The target is a YhcH/YjgK/YiaL family protein from Desulfovibrio.

Target sequence: MILDRLENWSRYFSSPLMDQVRACLAGLGPDSALGERPIQDRDAWVNVFEGRLRPLDQALFEAHRIYADVQVVLAGQDSCGWAPLAGLVPQGEYDPAKDVAFFQLPSSPPDFFTLQPGLFAVFFPDDGHLPQIGGPGTVLKAVAKIRVDLLK

Starting nanobody (both chains numbered sequentially): QVQLVESGGGLVQAGGSLRLSCAASERNDDINAMGWFRQAPGKEREFVAAISMDRGRTDYADSVKGRFTISRDNNKNTISLQMNSLKPEDTAVYYCAAMEGNGSVRNEDDYDHWGQGTQVTVSS

Predicted complex (target, then binder):
Amino acid sequence: MILDRLENWSRYFSSPLMDQVRACLAGLGPDSALGERPIQDRDAWVNVFEGRLRPLDQALFEAHRIYADVQVVLAGQDSCGWAPLAGLVPQGEYDPAKDVAFFQLPSSPPDFFTLQPGLFAVFFPDDGHLPQIGGPGTVLKAVAKIRVDLLK
Amino acid sequence: QVQLVESGGGLVQAGGSLRLSCAASERNDDINAMGWFRQAPGKEREFVAAISMDRGRTDYADSVKGRFTISRDNNKNTISLQMNSLKPEDTAVYYCAAMEGNGSVRNEDDYDHWGQGTQVTVSS
């Protein structure tokens, strides 16, 4: 996974597609409207949503196979868990329509970080992630979905 | 199971106004967003408007922005759509929908619950 400041984006990405993703994310803020912003067909888009925070015991790890996540907080903060996918136990089957699989919480506490405005996180297919832990309340987020083979 | 019930549809002259309402059959604290979609005869169902249930953040289709206003009741999983300056092209069946997950409010496949629909007819 990646965790860095948005100003350091070019350390990781230099393609025209990822430049468009960065420009979209940079134009978003705490007053942004909800909804999807297309970037390039089924290759990349950005969704702005208000996500519900939840207790750890009501959450499952998730991972994606086709798309990587770029997660940005626009208002509030997101306590996000991370673990290598290889160590996680599946719960249920992969859903190809939604590009998601879920995994049981490990018996030991996972590693956590706080995603705050100005930061970005990238979750690749090998990254089990556990966003929106805490509450009560919500967080305003932008999540970019980019085909993993196009992350350049 | 949550069931959504729309009301307030009807016949109105062009330039007129209508107010649609949608109520959940039971309280469901897991609903994160609610919205309106519409389907005209022979056309695909399209996004109209959505609102987050916690903070009331909104999104609108370009075709209705500035004319339609979505609102919510904080104590109920209930939304309304105030439709002003109605046009004949707004004629459609209007569907209420509710989303429990962190999906895109514009994507109908991300909504978990749907109403039966209410007809809105705008005469020229």

All structures and outcomes here were computed, and none was tested by experiment.

## Variant 1: E100F

E100F replaced a glutamate in the binder's CDR3 that had no consistent contact with the target. Predicted binding was essentially unchanged, and the starting design remained the running best. The phenylalanine found no steady partner either, which probably explains why exchanging a charge for an aromatic ring mattered so little.

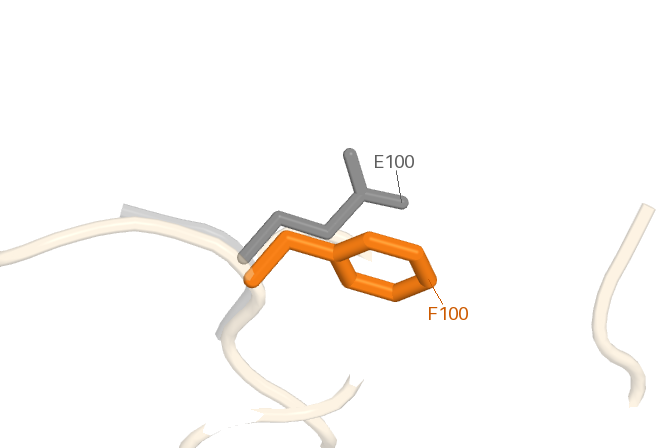
E100F, with no target residue near enough to draw; close-ups show the old side chain in gray, the new one in orange and target residues in blue. Throughout, dashed lines are the polar contacts of just the one model drawn; a bond that most other predictions lack is treated as absent in the text.

## Variant 2: I31F

I31F enlarged a CDR1 residue that made a backbone hydrogen bond to target R52. The edit was predicted to strengthen binding, and this variant became the running best. F31 kept the same bond, while binder D54 traded its hydrogen bond to target T138 for a salt bridge with target R52. The ring gained no contact of its own, so any benefit may have come through the shape of the loop.

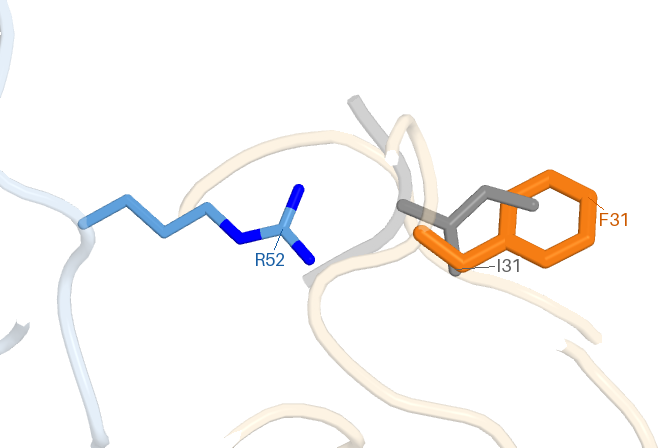
I31F beside target R52.

## Variant 3: M99L, E100F, N102D

All of these edits lay in CDR3. Binder M99 and E100 had no steady target contacts, whereas N102 rested against target F49 and hydrogen-bonded to target Q132. The combination was superior by the score and was carried forward.

D102 preserved both interactions and added a backbone hydrogen bond to target N47; L99 and F100 remained unengaged. Binder D54 switched back from target R52 to T138, and binder N32 lost its bond to the target E50 backbone. Aspartate has nearly the shape of asparagine and can accept a hydrogen bond from glutamine, making it a plausible fit, but no edit can be credited separately.

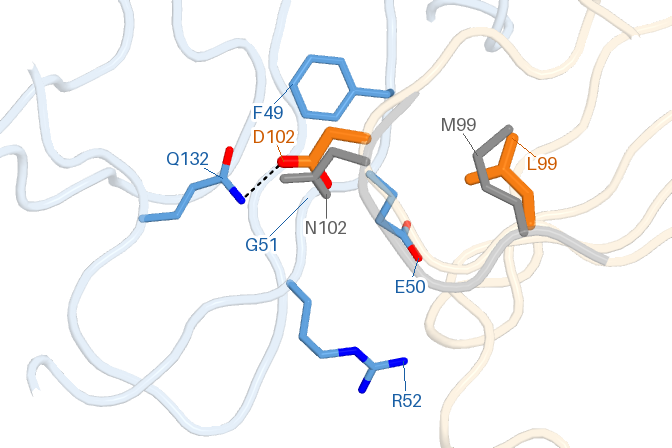
N102D and M99L, with target F49, E50, G51, R52 and Q132.

## Variant 4: S52T

S52T added a methyl group to a CDR2 serine that lay against target E50 and hydrogen-bonded to it. Predicted binding weakened sharply, so the edit was dropped. T52 retained both contacts. Elsewhere, binder S104 lost its bond to the target E36 backbone, and binder D54 moved away from the like charge of E50. These changes hardly explain so large a penalty, though a branched side chain may fit poorly here.

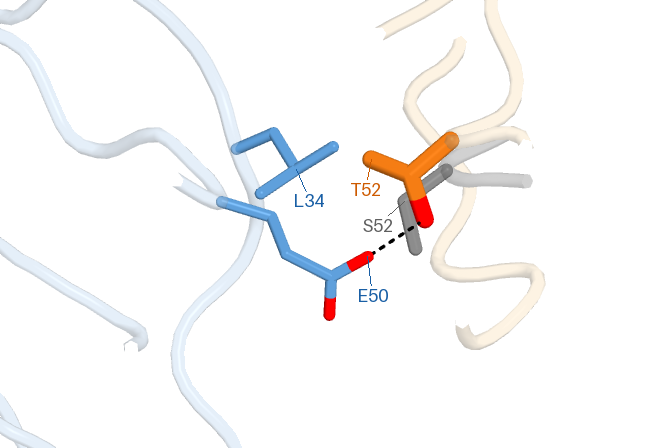
S52T with target L34 and E50.

## Variant 5: D29Y, F31M, N32S

These edits changed CDR1, where binder D29 and F31 made backbone hydrogen bonds to target R52 and N32 also hydrogen-bonded to it. By the score, the variant was far inferior to the running best and was discarded.

Y29 and M31 kept the backbone bonds, but S32 only grazed the arginine. Binder D54 again left target T138 for R52, a switch also seen in variant 2 and thus a poor guide to outcome. Serine may have been too short at 32, although the other edits could equally have contributed.

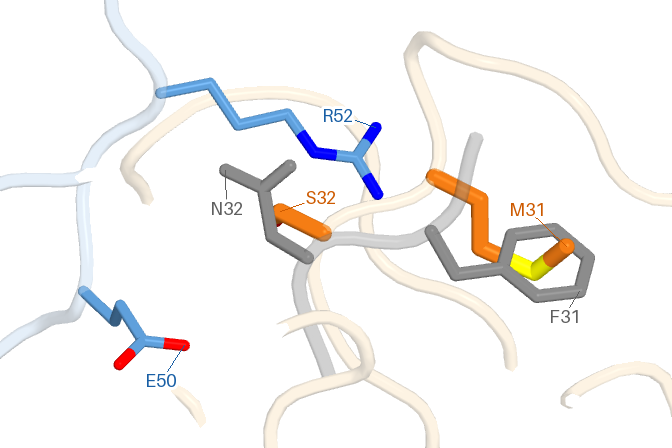
N32S and F31M, with target E50 and R52.

## Variant 6: D102A

D102A trimmed the CDR3 aspartate that contacted target F49, hydrogen-bonded to Q132 and made a backbone bond to N47. This was predicted to weaken binding severely, and D102 stayed. The complex could no longer be modelled in a reliable pose. Alanine cannot form a side-chain hydrogen bond and offers less surface to F49, suggesting that a small polar group here helps anchor CDR3.

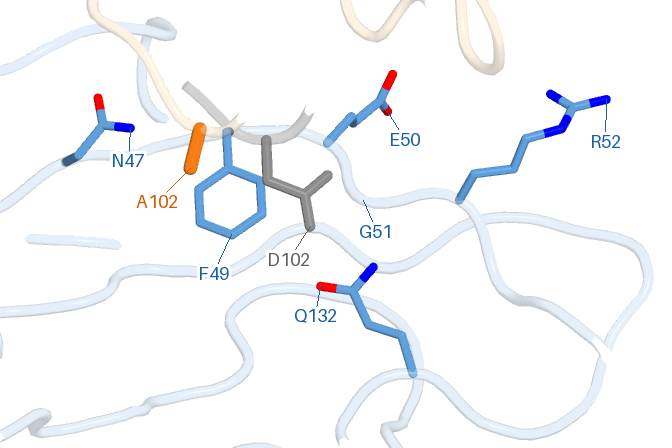
D102A with target N47, F49, E50, G51, R52 and Q132.

## Variant 7: D29L

D29L placed a hydrophobic residue where the CDR1 aspartate made a backbone hydrogen bond to target R52. The variant was about level with the running best by the score and was not adopted. L29 had no persistent contact, but neighbouring binder D30 now lay against R52. That may have compensated, and the charge at 29 appeared dispensable.

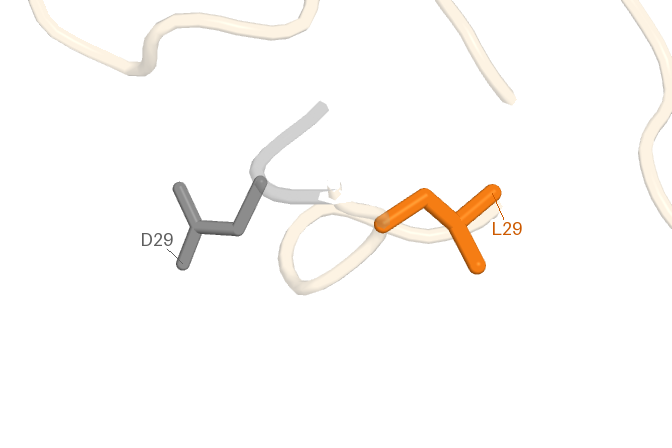
D29L, with the old binder laid onto the new pose and no target residue close enough to draw.

## Variant 8: D30Y, S104H

Both edits introduced rings. Binder D30 in CDR1 had made a backbone hydrogen bond to target R52, while S104 in CDR3 sat against target E36 and bonded to its backbone. The pair proved far inferior by the score, and neither edit was kept. No dependable pose emerged. Histidine might have crowded the E36 site, or tyrosine might have disturbed CDR1; the variant could not distinguish these possibilities.

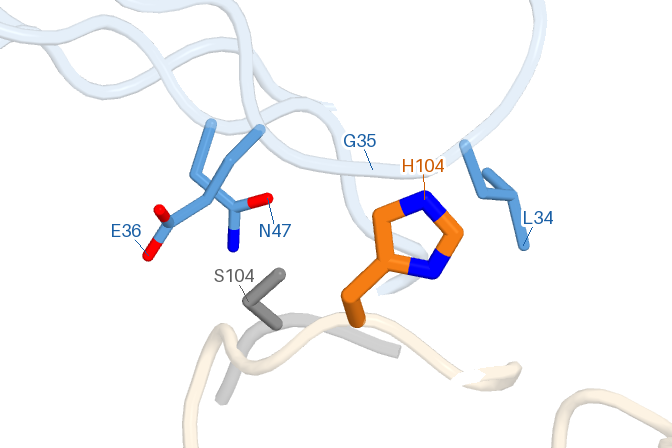
S104H with target L34, G35, E36 and N47.

## Variant 9: R55K, V105S, R106S

Binder R55 in CDR2 lay against target E50 and made a backbone hydrogen bond to it. In CDR3, V105 leaned on target L34, and R106 brushed G35 and E36. Editing them together was predicted to strengthen binding, giving a new running best.

K55 preserved the E50 contacts and the positive charge. S105 only skimmed target L34, G35 and N47, S106 remained peripheral, and binder S104 lost its bond to the E36 backbone. The contacts did not explain the gain, though they suggested that neither valine at 105 nor arginine at 106 was essential.

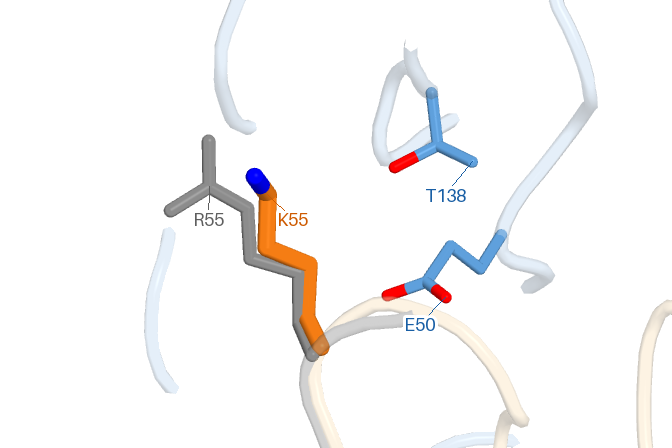
R55K with target E50 and T138.

## Variant 10: S52T, K55R

These CDR2 edits changed binder S52 and K55, both of which touched and hydrogen-bonded to target E50, the lysine through a backbone bond. Binding was predicted to weaken greatly, and the running best stood.

The E50 contacts survived, T52 also reached target L34, and R55 bonded to target T138, while binder D54 lost a backbone bond to E50. Since S52T alone had carried a similar penalty, threonine was the likelier cause, despite its added contact.

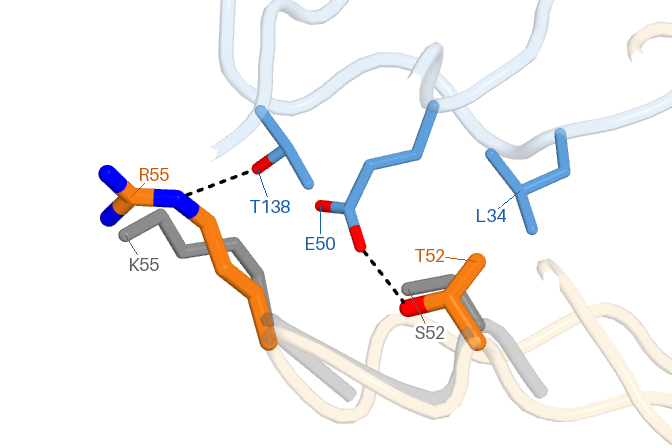
S52T and K55R, with target L34, E50 and T138.

## Variant 11: R57S

R57S shortened a CDR2 arginine that formed a salt bridge with target E50, hydrogen-bonded to the P30 backbone and lay across L34 and L140. The result was inferior by the score, so arginine was retained.

Of these contacts, serine kept only L34. New contacts from binder S52 to target L34, M53 to E50 and K55 to T138 did not make up the difference. Arginine probably suits this site because its long aliphatic stem covers the leucines while its charged tip reaches polar partners.

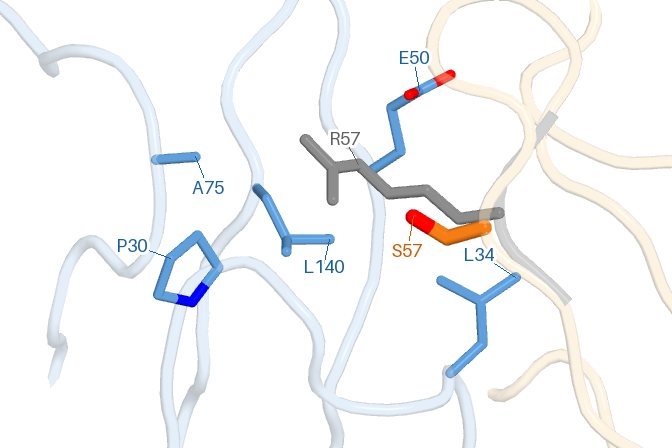
R57S with target P30, L34, E50, A75 and L140.

## Variant 12: K55G, S105P

K55G removed the CDR2 side chain lying against target E50, at a position that also made a backbone bond to it. S105P changed a CDR3 residue in light contact with target L34, G35 and N47. Together they were predicted to weaken binding drastically and were set aside. The binder's placement became uncertain. Glycine loosens a backbone and proline restricts it, so either could have disrupted its loop.

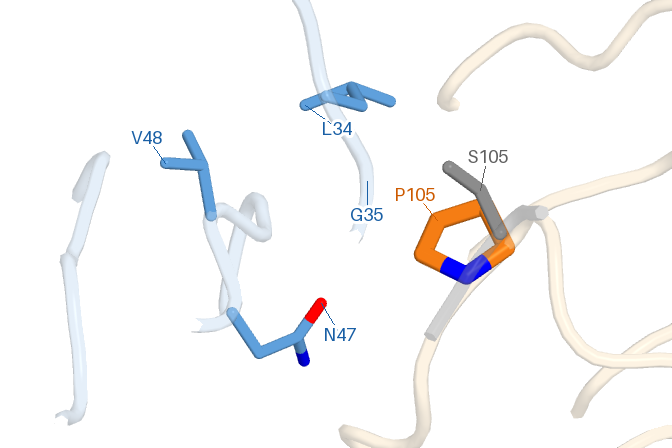
S105P with target L34, G35, N47 and V48.

## Variant 13: A33L, K55R

A33L enlarged a binder CDR1 residue with no steady target contact. K55R restored arginine where lysine had touched target E50 and made a backbone bond to it. This variant was superior by the score and took over as the running best.

L33 just reached target L34, and R55 stayed against E50 without the backbone bond. Binder N32 regained its bond to the E50 backbone, F100 made a backbone bond to target R52, and D102 settled against target G51. Binder D54 lost its backbone bond to E50 but also escaped that residue's like charge. The loops may have seated better along the target's E50–R52 strand, though neither edit was tested alone.

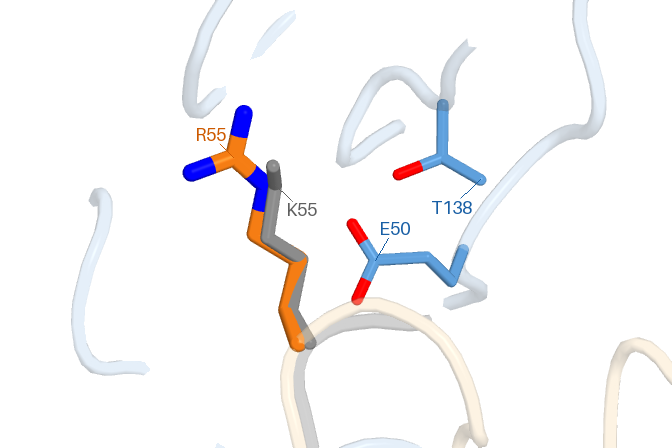
K55R with target E50 and T138.

## Variant 14: D30E, R57T, F100W

Binder D30 in CDR1 and F100 in CDR3 made backbone hydrogen bonds to target R52. R57 in CDR2 contacted target P30, L34 and L140 and formed a salt bridge with E50. The edits were predicted to weaken binding and were not carried forward.

E30 and W100 kept their backbone bonds, and the tryptophan also lay against R52. T57 touched only target A33 and L34. Binder R55 took up a salt bridge with E50 and contacts with target A75 and T138. Given the R57S result, losing the long arginine at 57 was the most plausible cause.

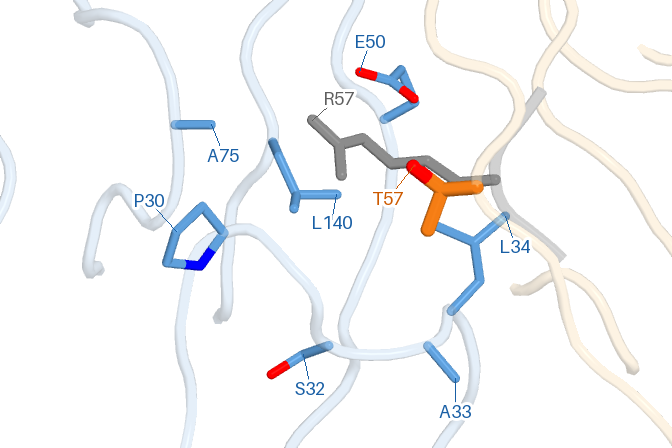
R57T with target P30, S32, A33, L34, E50, A75 and L140.

## Variant 15: D59E, S104A, S105D

Binder D59 in CDR2 rested on target L34. In CDR3, S104 touched and hydrogen-bonded to target E36, and S105 grazed L34 and G35. By the score, the edited design was markedly inferior, and it was rejected. It yielded no trustworthy pose. Removing the hydroxyl at 104 while adding a negative charge near E36 might have been responsible, but the longer side chain at 59 could not be excluded.

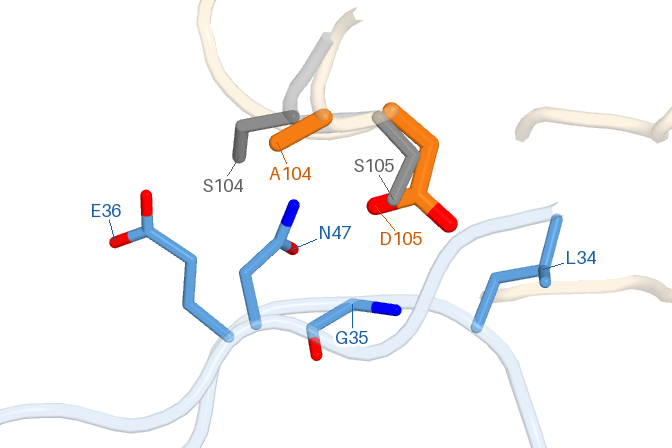
S104A and S105D, laid onto the earlier design's pose, with target L34, G35, E36 and N47.

## Variant 16: R55I

R55I put a branched hydrophobic residue in place of the CDR2 arginine lying against target E50. A large weakening of binding was predicted, and R55 remained. Isoleucine still touched E50, but binder D54 lost its hydrogen bond to target T138, and binder T58 lost its backbone pairing with target L34. A flexible, positive side chain probably suits this acidic neighbour better and helps CDR2 stay seated.

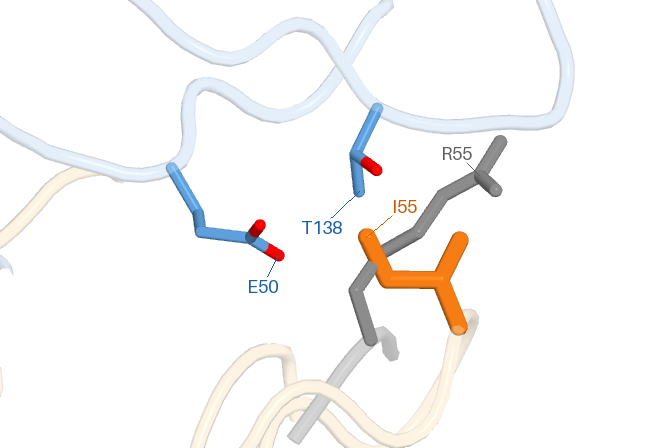
R55I with target E50 and T138.

## Variant 17: D30E, D54S

Binder D30 in CDR1 made a backbone hydrogen bond to target R52, and D54 in CDR2 touched and hydrogen-bonded to target T138. Predicted binding hardly moved, leaving the running best in place. E30 kept the backbone bond, S54 only brushed target E50 and T138, and binder F100 came to lie against R52. The T138 bond thus seemed expendable, unless other changes offset its loss.

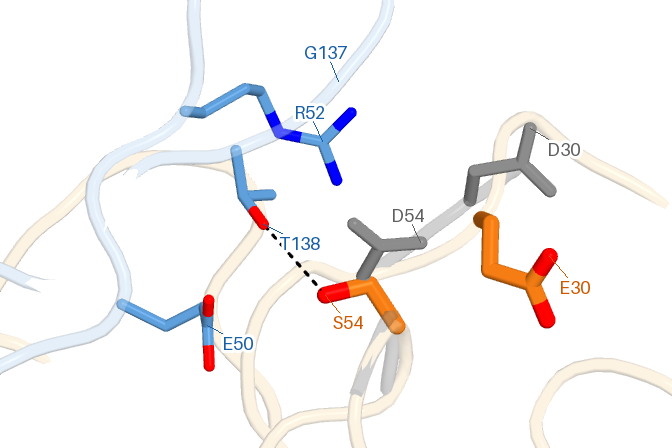
D54S and D30E, with target E50, R52, G137 and T138.

## The overall best and what the target favors

Variant 13 was the overall best, carrying I31F, A33L, M99L, E100F, N102D, V105S and R106S. It was far superior to the start by the score, and its interface was predicted with confidence.

Final sequence: QVQLVESGGGLVQAGGSLRLSCAASERNDDFNLMGWFRQAPGKEREFVAAISMDRGRTDYADSVKGRFTISRDNNKNTISLQMNSLKPEDTAVYYCAALFGDGSSSNEDDYDHWGQGTQVTVSS

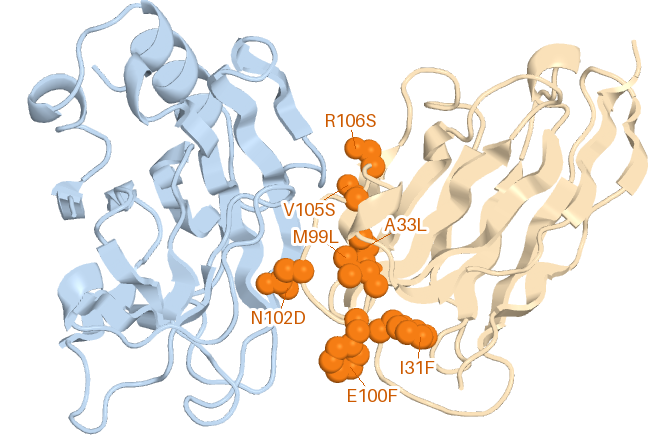
The final complex, with the target in pale blue, the binder in pale orange and side chains that differ from the start as orange spheres.

The predictions favored a binder built around the target's F49–R52 strand and L34 loop. Near target E50, they preferred a small serine at binder 52, arginine or lysine at 55, and an arginine at 57 long enough to reach target P30, L34 and L140 as well. Binder T58 and D59 completed the contact with L34.

In CDR3, they favored a small polar residue at 102 against target F49 and Q132, with aspartate in the best design. Serine at 104 beside target E36 also looked worth keeping, although it was never edited alone. Target R52 was held largely through backbone bonds and binder N32. Phenylalanine was preferred to isoleucine at binder 31, while 29, 54 and 100 showed some tolerance for change.

The clearest things to avoid, on these predictions, were threonine at binder 52, isoleucine at 55, a short side chain at 57 and alanine at 102. Glycine at 55, histidine or alanine at 104, and proline or aspartate at 105 were also suspect, but were seen only alongside other edits.